Editing an antibody Fv against a putative Se/S carrier protein

The starting design was an antibody Fv modelled against a putative Se/S carrier protein-like domain-containing protein from Bacillota, sitting across a target helix and a nearby loop.

Target sequence: MREYIATFYNHFGAVRFERELRKMGAPARMMPVPRDLSSSCGTAVKFQREESDFSDFRDEHGEIEQIAEVLEKSYRVLWKSQS

Starting design: VH: EVQLVESGGGLVQPGGSLRLSCAASGFTFSDHEMNWVRQAPGKGLEWVGEISSKKFSYTTHYAESVKGRFTISRDDSKNSLYLQMNSLKTEDTAVYYCARVEFVKIGGKLTETFGDPWGQGTTVTVSS VL: DIVMTQTPLSLSVTPGQPASISCKSSQSLLLFNGLNSLNWVLQKPGQSPQRLIYEASYRSSGVPDRFSGSGSGTDFTLKISRVEAEDVGVYYCMQEPLLNTFGQGTKLEIK

Co-folded model of the target and the binder:
Amino acid sequence: MREYIATFYNHFGAVRFERELRKMGAPARMMPVPRDLSSSCGTAVKFQREESDFSDFRDEHGEIEQIAEVLEKSYRVLWKSQS
Amino acid sequence: EVQLVESGGGLVQPGGSLRLSCAASGFTFSDHEMNWVRQAPGKGLEWVGEISSKKFSYTTHYAESVKGRFTISRDDSKNSLYLQMNSLKTEDTAVYYCARVEFVKIGGKLTETFGDPWGQGTTVTVSS
Amino acid sequence: DIVMTQTPLSLSVTPGQPASISCKSSQSLLLFNGLNSLNWVLQKPGQSPQRLIYEASYRSSGVPDRFSGSGSGTDFTLKISRVEAEDVGVYYCMQEPLLNTFGQGTKLEIK
Repeated sequence: MREYIATFYNHFGAVRFERELRKMGAPARMMPVPRDLSSSCGTAVKFQREESDFSDFRDEHGEIEQIAEVLEKSYRVLWKSQS
Repeated sequence: EVQLVESGGGLVQPGGSLRLSCAASGFTFSDHEMNWVRQAPGKGLEWVGEISSKKFSYTTHYAESVKGRFTISRDDSKNSLYLQMNSLKTEDTAVYYCARVEFVKIGGKLTETFGDPWGQGTTVTVSS
Repeated sequence: DIVMTQTPLSLSVTPGQPASISCKSSQSLLLFNGLNSLNWVLQKPGQSPQRLIYEASYRSSGVPDRFSGSGSGTDFTLKISRVEAEDVGVYYCMQEPLLNTFGQGTKLEIK
């Protein structure tokens, strides 16, 4: 299991993302955005997943800002929305 | 065989408190998210709140109409779900149901899906 | 919040005839995995609610095949191909993606 953090343009995006992950059985929780990530909203979702490919995620509402992998001392941004 | 049985309803005055219980049997209670739903007399169904399973750290969410007054808890060792209702209002008069989130398989993947089964309900009347 | 709007609010149907109930959501119910998180619930007179349809189109165990669900995104339909006397009750649609919400219900009666 790899750890990821998603950031959002608004709080509703964080609530929706966490609930969908839970529905799919993925460990997830809402948290404050870490200092080392910039974000439009102060709420992030930390979650676990085996895959590092997020091309199957449908951002129907345009709420997801970025998804980053949690590394030992840093973050690796894997996905960013297009504005 | 899978059963949910609510209890603890009754008559209470505005501003009072009441604690509802939901006893579960016939399934592994600790694996399932649980929900409370209510129905005011002559009205439709209204979701009250949820509590996730142990796997998801017992996270709770509430409808805006009850937030700050109602608390959902569970005791997995007793297969029991609870609803603590404080600062009750006449608008809280309803039949209260508990409902299980079950696992279903769609395309070979497990998905959590609301509402099988529901309990029989317990009646709460908030009246002067 | 997501608003769920059902039409009609009341139906009177001759036994053996079809019935159709519409549910519209104020936001898309399409999930990341391509499923639509919409359920249909029936409450028969004097009984607790029971789920009929999950994920827009899948029948719950024991639900007769005369019940079918369809739709995607914001527009959903429950159909009963031939209404029977035991189908009397109130039908609710319900969304899960953003803090569970029910529609206002559709009362089905027999003529």

Numbering is sequential along each chain and follows no antibody scheme. Binder glutamates formed salt bridges with the target's basic helix: heavy-chain Glu33 with Arg22, heavy-chain Glu50 with Arg19 and Arg22, and light-chain Glu55 and Glu96 with Lys23. CDR-L1 reached between that helix and the target loop running from Asp56 to Ile64.

All structures and effects here came from computational prediction, and none was measured. Each candidate was built on and compared with the running best, initially the starting design.

1. Heavy-chain Glu33Asp + Phe56Leu shortened the acid paired with target Arg22 and replaced the ring lying against Arg22 and Gly25. Our model estimated that the pair did not change binding. Asp33 only grazed Arg22, while Leu56 still rested on it. The shorter acid probably lacked the reach for a salt bridge, which appeared dispensable here.

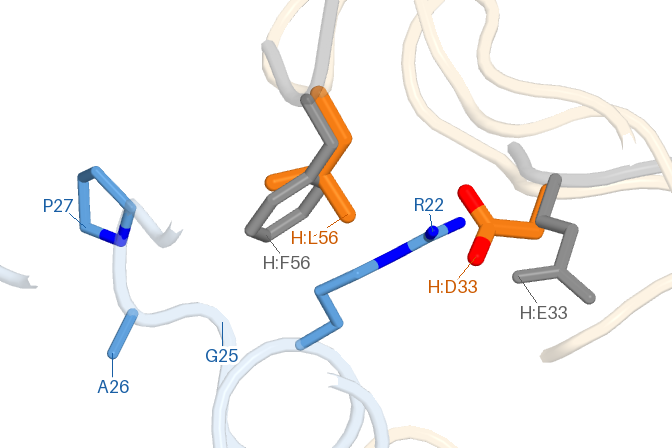
Heavy-chain Glu33Asp + Phe56Leu near target Arg22, Gly25, Ala26 and Pro27, with old side chains gray, new ones orange and target residues blue. Dashes in these pictures mark polar contacts in a single prediction; the text goes by what most predictions agree on, which may be fewer bonds.

2. Heavy-chain Lys55His + light-chain Leu99Asp replaced a lysine hydrogen-bonded to the target Gly25 backbone and a leucine packed against Arg19. The predicted outcome for binding was no change. His55 found no steady partner, Asp99 hardly reached Arg19, and heavy-chain Thr111 lost its packing on target Lys23. A new hydrogen bond from the light-chain Leu98 backbone to Arg19 may have compensated.

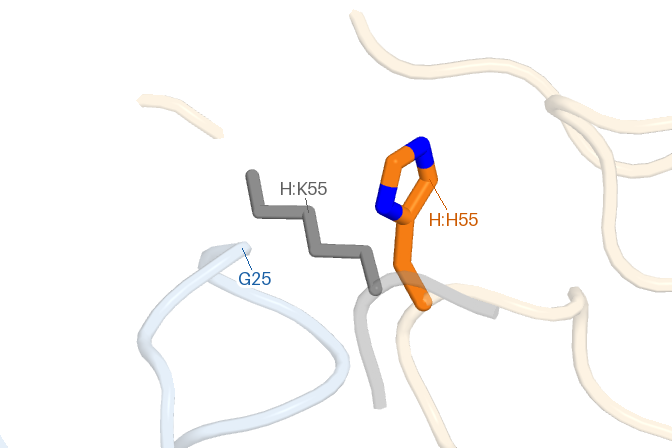
Heavy-chain Lys55His beside target Gly25.

3. Heavy-chain Leu110Met changed a CDR-H3 residue that only brushed target Lys23. The thing to know is that it left the modelled interaction alone. Methionine skimmed target Lys23 and Met24, so this probably amounted to trading similar hydrophobic side chains at the rim.

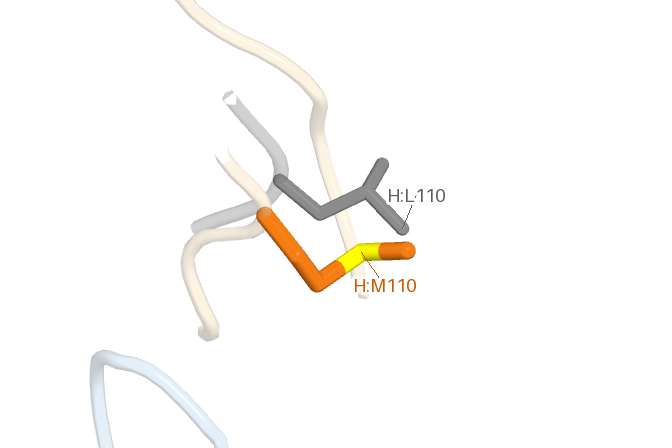
Heavy-chain Leu110Met, with no target residue close enough to draw.

4. Light-chain Phe32Glu replaced a ring nestled among target Phe17, Glu20, Phe57, Arg58 and Ile64, at a position whose backbone hydrogen-bonded to Glu20. With this edit, engagement was expected to be preserved. Glu32 sat near the like-charged Glu20, and light-chain Ser28 lost its hold on target Glu60 and His61, although light-chain Ser37 gained a hydrogen bond to target Lys23. The contacts did not explain why these losses cost so little.

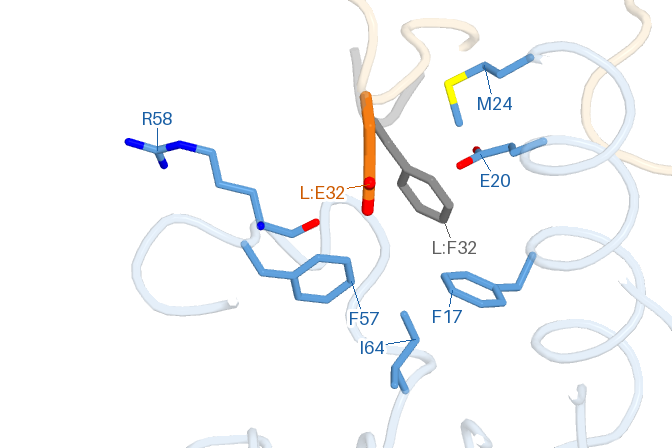
Light-chain Phe32Glu among target Phe17, Glu20, Met24, Phe57, Arg58 and Ile64.

5. Light-chain Leu30Phe enlarged a CDR-L1 residue in marginal contact with target Arg58 and Glu60. Binding was estimated to stay about the same. The ring packed against both residues, but leaning on flexible, charged side chains may have offered little reward.

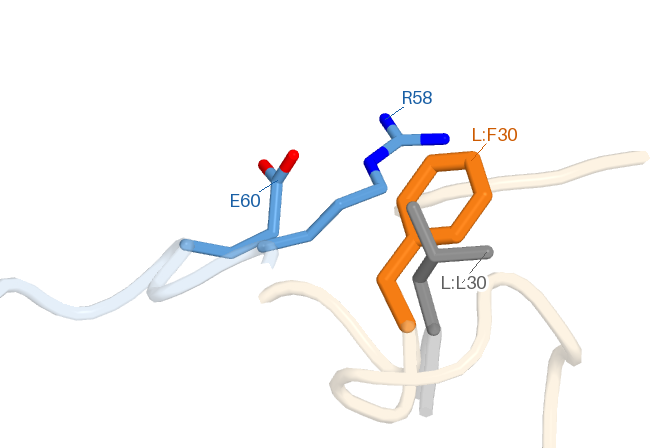
Light-chain Leu30Phe beside target Arg58 and Glu60.

6. Heavy-chain Phe56Glu + light-chain Leu98Glu put acids in place of the ring on target Arg22 and Gly25 and the leucine on target Val15. The computed outcome was a decline in binding. The complex could not be placed reliably, leaving the new contacts unknown. Partly burying charges where nonpolar groups had packed was a plausible cause, though neither edit was tested alone.

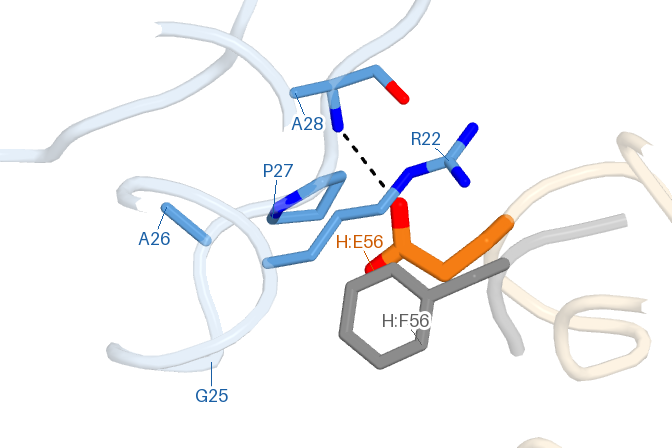
Heavy-chain Phe56Glu with target Arg22 and Gly25 through Ala28.

7. Heavy-chain Glu50Trp + light-chain Leu99Tyr replaced the acid bridging target Arg19 and Arg22 and the leucine against Arg19. Together they left the predicted interaction much as it was. Trp50 lay against Arg19, Tyr99 grazed target Val15, and the light-chain Glu96 backbone lost its bond to Arg19. Heavy-chain Glu33 picked up a salt bridge to that arginine, suggesting that neighboring acids could cover for each other.

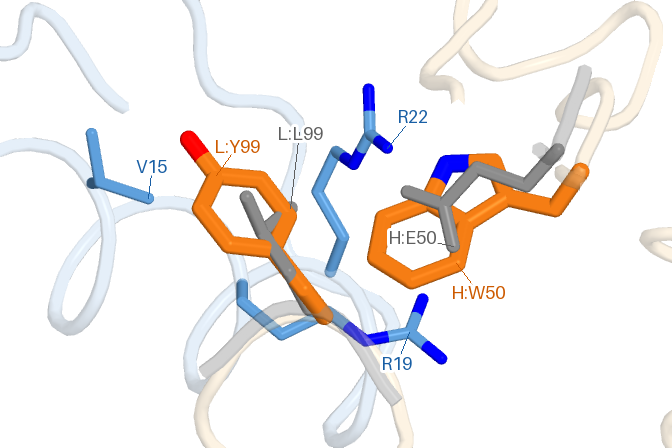
Heavy-chain Glu50Trp + light-chain Leu99Tyr with target Val15, Arg19 and Arg22.

8. Heavy-chain Thr111Lys + light-chain Asn33Asp added charges at positions resting on target Lys23 and Met24, respectively. With both edits, engagement was expected to be impaired. No dependable pose emerged. Repulsion between lysines, or the cost of stripping water from an aspartate beside methionine, could have been responsible, but the effects could not be separated.

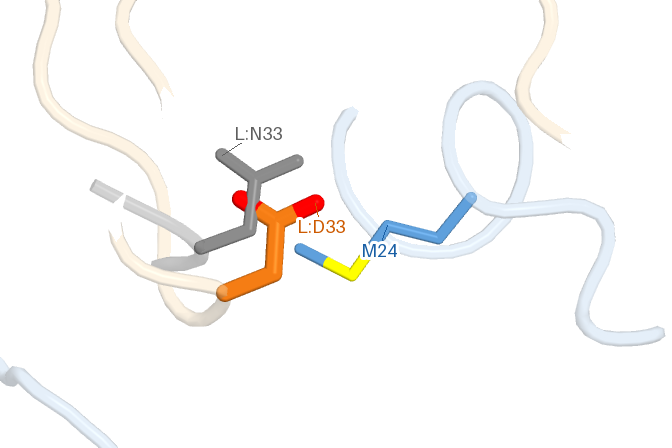
Light-chain Asn33Asp with target Met24.

9. Light-chain Leu30Tyr replaced the leucine that lightly touched target Arg58 and Glu60. Our model estimated no real change in binding. Tyrosine settled against both, as phenylalanine had, again suggesting that extra aromatic surface here earned little.

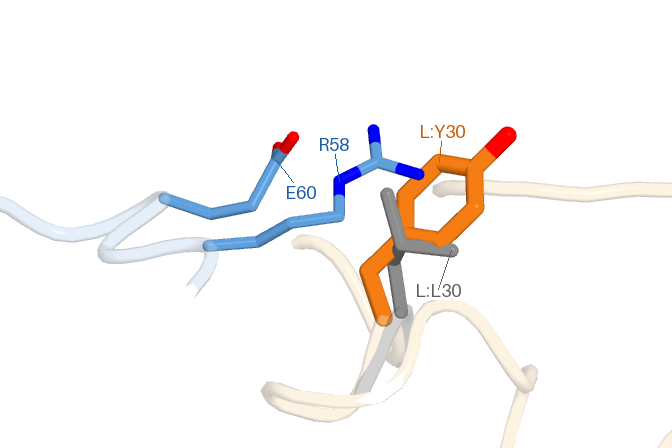
Light-chain Leu30Tyr beside target Arg58 and Glu60.

10. Heavy-chain Leu110Asp placed an acid where leucine had grazed target Lys23. The predicted outcome was unchanged binding. Aspartate stayed just as loosely associated and formed no salt bridge, so an opposite charge in the general vicinity was apparently not enough.

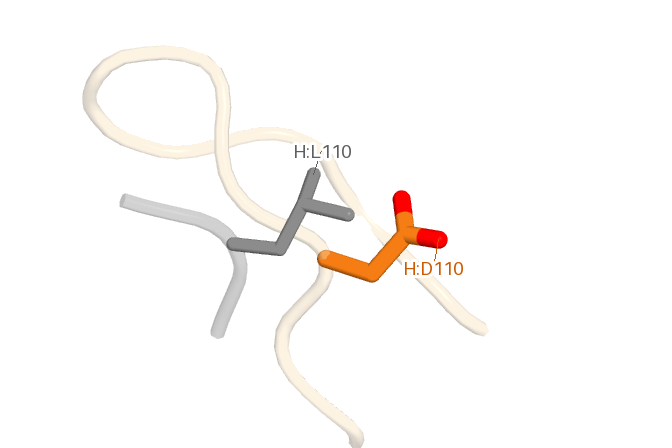
Heavy-chain Leu110Asp, with no target residue near enough to show.

11. Light-chain Glu55Tyr removed the CDR-L2 acid paired with target Lys23. This left the computed strength of the interaction about the same. Tyrosine made only glancing contact with Lys23, and light-chain Glu96 gained packing on that lysine as heavy-chain Thr111 lost it. Glu96 probably sufficed as its charge partner.

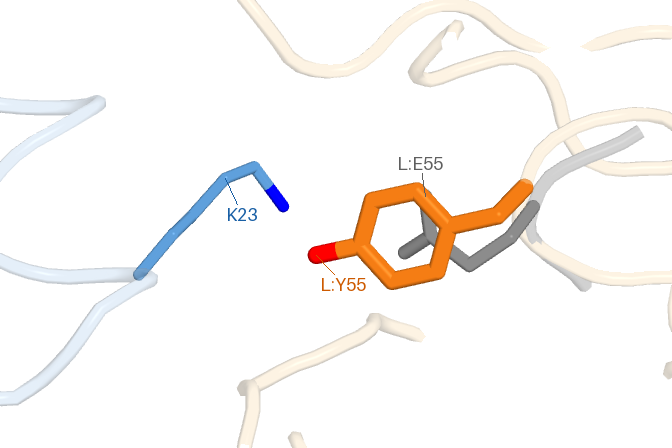
Light-chain Glu55Tyr beside target Lys23.

12. Light-chain Asn100Asp turned an amide hydrogen-bonded to target Arg19 into an acid. Engagement was predicted to be preserved. Asp100 held no steady contact, and Arg19 also lost its light-chain Glu96 backbone bond and Leu99 packing. Packing on target Lys23 again passed from heavy-chain Thr111 to light-chain Glu96. Why the losses were tolerated was unclear.

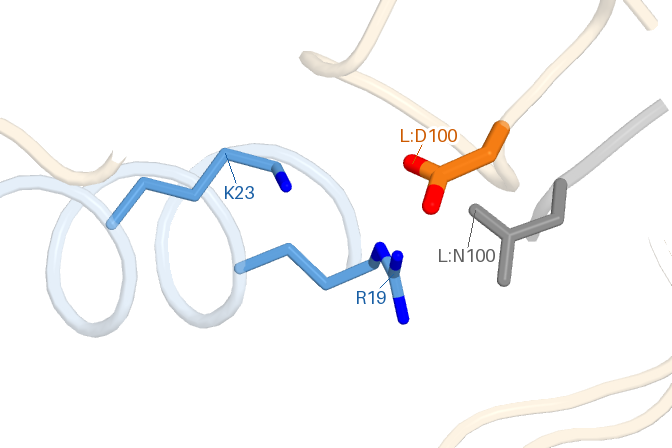
Light-chain Asn100Asp with target Arg19 and Lys23.

13. Light-chain Phe32Leu put a smaller hydrophobic residue in place of the ring among target Phe17, Glu20, Phe57, Arg58 and Ile64. Our model estimated that it boosted binding, and it became the running best. Leu32 packed against target Phe17, Glu20, Phe57 and Asp59, kept the backbone bond to Glu20, and added a backbone-to-backbone hydrogen bond with Arg58. Leucine may have let the main chains approach while keeping nonpolar packing, a combination neither phenylalanine nor glutamate had offered.

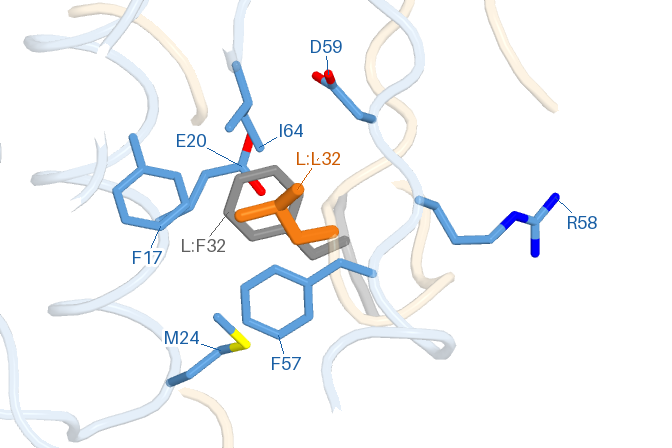
Light-chain Phe32Leu among target Phe17, Glu20, Phe57, Arg58 and Asp59.

14. Heavy-chain Glu33Tyr + light-chain Asn33Ile changed the acid paired with target Arg22 and the amide on target Met24. The modelled outcome was no change in binding. Each new residue packed against the old partner. Heavy-chain His61 gained a hydrogen bond to target Arg19 as the light-chain Glu96 backbone lost its own. Added packing, from heavy-chain Phe103 on target Lys23 and light-chain Leu30 on target Arg58, may have offset the missing salt bridge.

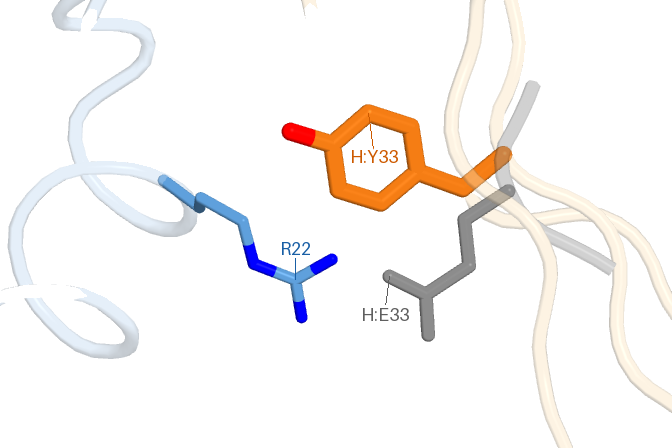
Heavy-chain Glu33Tyr beside target Arg22.

15. Heavy-chain Phe56Arg + light-chain Leu32Glu replaced the ring on target Arg22 and Gly25 and the leucine against target Phe17, Glu20, Phe57 and Asp59. The pair weakened the predicted interaction and gave no trustworthy pose. Arg56 might have repelled Arg22, and Glu32 probably surrendered leucine's advantage. Since glutamate had earlier matched phenylalanine at light-chain 32, it could not simply be blamed for the uncertain pose.

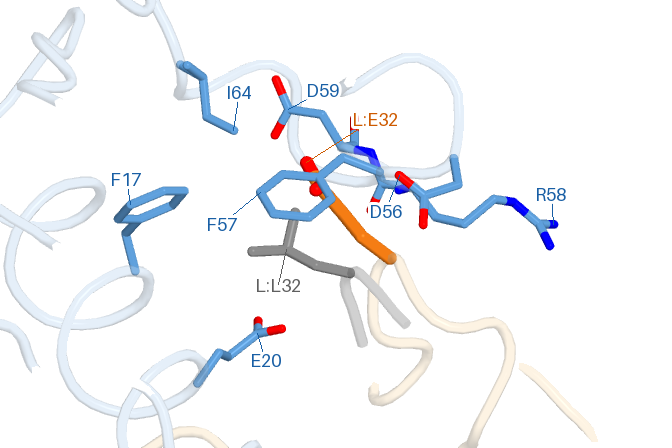
Light-chain Leu32Glu laid onto the earlier design's pose, near target Phe17, Glu20, Asp56 through Asp59, and Ile64.

16. Light-chain Gly34Trp + Glu96Thr changed a glycine that skimmed target Arg58 and an acid that paired with target Lys23 and bonded to Arg19 through its backbone. With these edits, engagement was expected to hold steady. Trp34 lay against Arg58 and hydrogen-bonded to the target Asp56 backbone, while Thr96 rested on Lys23. Heavy-chain Glu33 and Glu50 switched from target Arg22 to Lys23, heavy-chain His61 bonded to Arg19, and heavy-chain Lys55 released target Gly25. Gains and losses seemingly cancelled.

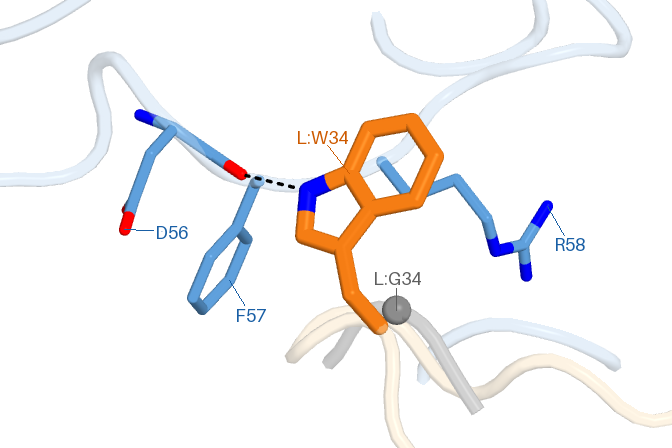
Light-chain Gly34Trp with target Asp56, Phe57 and Arg58.

17. Heavy-chain Thr111Leu + light-chain Leu98Gly altered residues with only faint contacts in the running best, the threonine to target Lys23 and the leucine to target Val15, Arg16 and Arg19. Our model estimated stronger binding, and both edits were carried forward. Leu111 packed against target Met24, while Gly98 brushed target Phe12, Arg16 and Arg19. Heavy-chain Ser52 now met target Arg22, and heavy-chain framework His61 met Val15 and Arg19. A nonpolar partner for methionine, closer seating after trimming CDR-L3, or both could have helped.

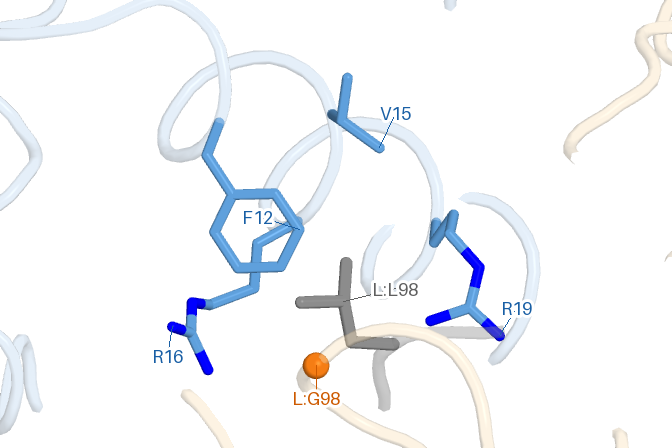
Light-chain Leu98Gly with target Phe12, Val15, Arg16 and Arg19.

18. Heavy-chain Leu110Pro + light-chain Leu30Val replaced one leucine grazing target Lys23 and Met24 and another that by now packed against target Arg58 and Glu60. The predicted outcome was a large improvement in binding, and both edits were kept. Pro110 scarcely reached Met24, and Val30 retained the same partners. Heavy-chain Phe56 gained packing on target Ala26, as did heavy-chain Leu111 on Lys23. These modest shifts did not explain the size of the gain. Proline may have stiffened CDR-H3, or compact valine may have suited CDR-L1, but neither was isolated.

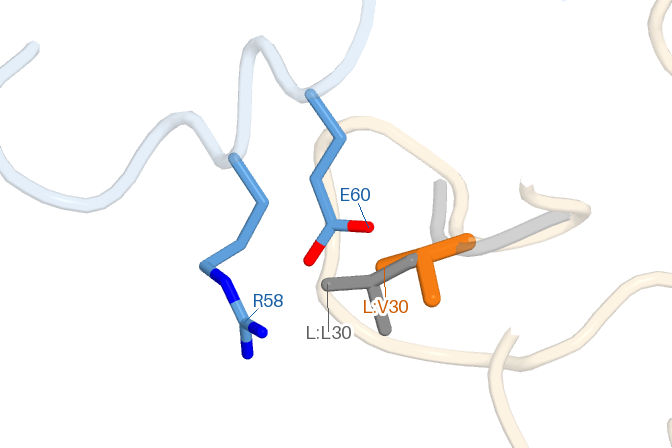
Light-chain Leu30Val beside target Arg58 and Glu60.

The overall best was candidate 18, carrying heavy-chain Leu110Pro + Thr111Leu and light-chain Leu30Val + Phe32Leu + Leu98Gly. It was predicted to bind far better than the starting design, with moderate confidence in its modelled interface.

Final design: VH: EVQLVESGGGLVQPGGSLRLSCAASGFTFSDHEMNWVRQAPGKGLEWVGEISSKKFSYTTHYAESVKGRFTISRDDSKNSLYLQMNSLKTEDTAVYYCARVEFVKIGGKPLETFGDPWGQGTTVTVSS VL: DIVMTQTPLSLSVTPGQPASISCKSSQSLVLLNGLNSLNWVLQKPGQSPQRLIYEASYRSSGVPDRFSGSGSGTDFTLKISRVEAEDVGVYYCMQEPGLNTFGQGTKLEIK

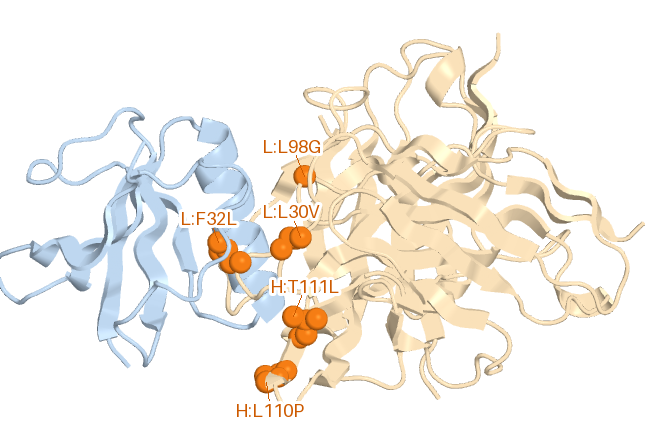
The whole final complex, with the target pale blue, the binder pale orange and side chains that differ from the start as orange spheres.

Against this target, the predictions favored nonpolar packing and backbone hydrogen bonds alongside a set of acids. The clearest preference was for leucine at light-chain 32, against target Phe17, Met24 and Phe57, with its backbone bonded to Glu20 and Arg58. The other gains were supported only as pairs: leucine at heavy-chain 111, over target Met24, with glycine at light-chain 98, and proline at heavy-chain 110 with valine at light-chain 30.

In the favored design, target Arg19, Arg22 and Lys23 were met by glutamates at heavy-chain 33 and 50 and light-chain 55 and 96, while the heavy-chain Glu112 backbone also held Lys23. Each of those four acids was replaced in some candidate without a predicted loss, so they seemed to share the work, though removing them together was never tried.

The predictions also favored a hydrophobic residue, phenylalanine or leucine, at heavy-chain 56 against target Arg22. Extra aromatic bulk and new acids near the basic helix brought no computed gain. The main thing to avoid was adding charges at several packing positions at once: every candidate predicted to bind worse had put charged residues at two such sites, among heavy-chain 56 and 111 and light-chain 32, 33 and 98.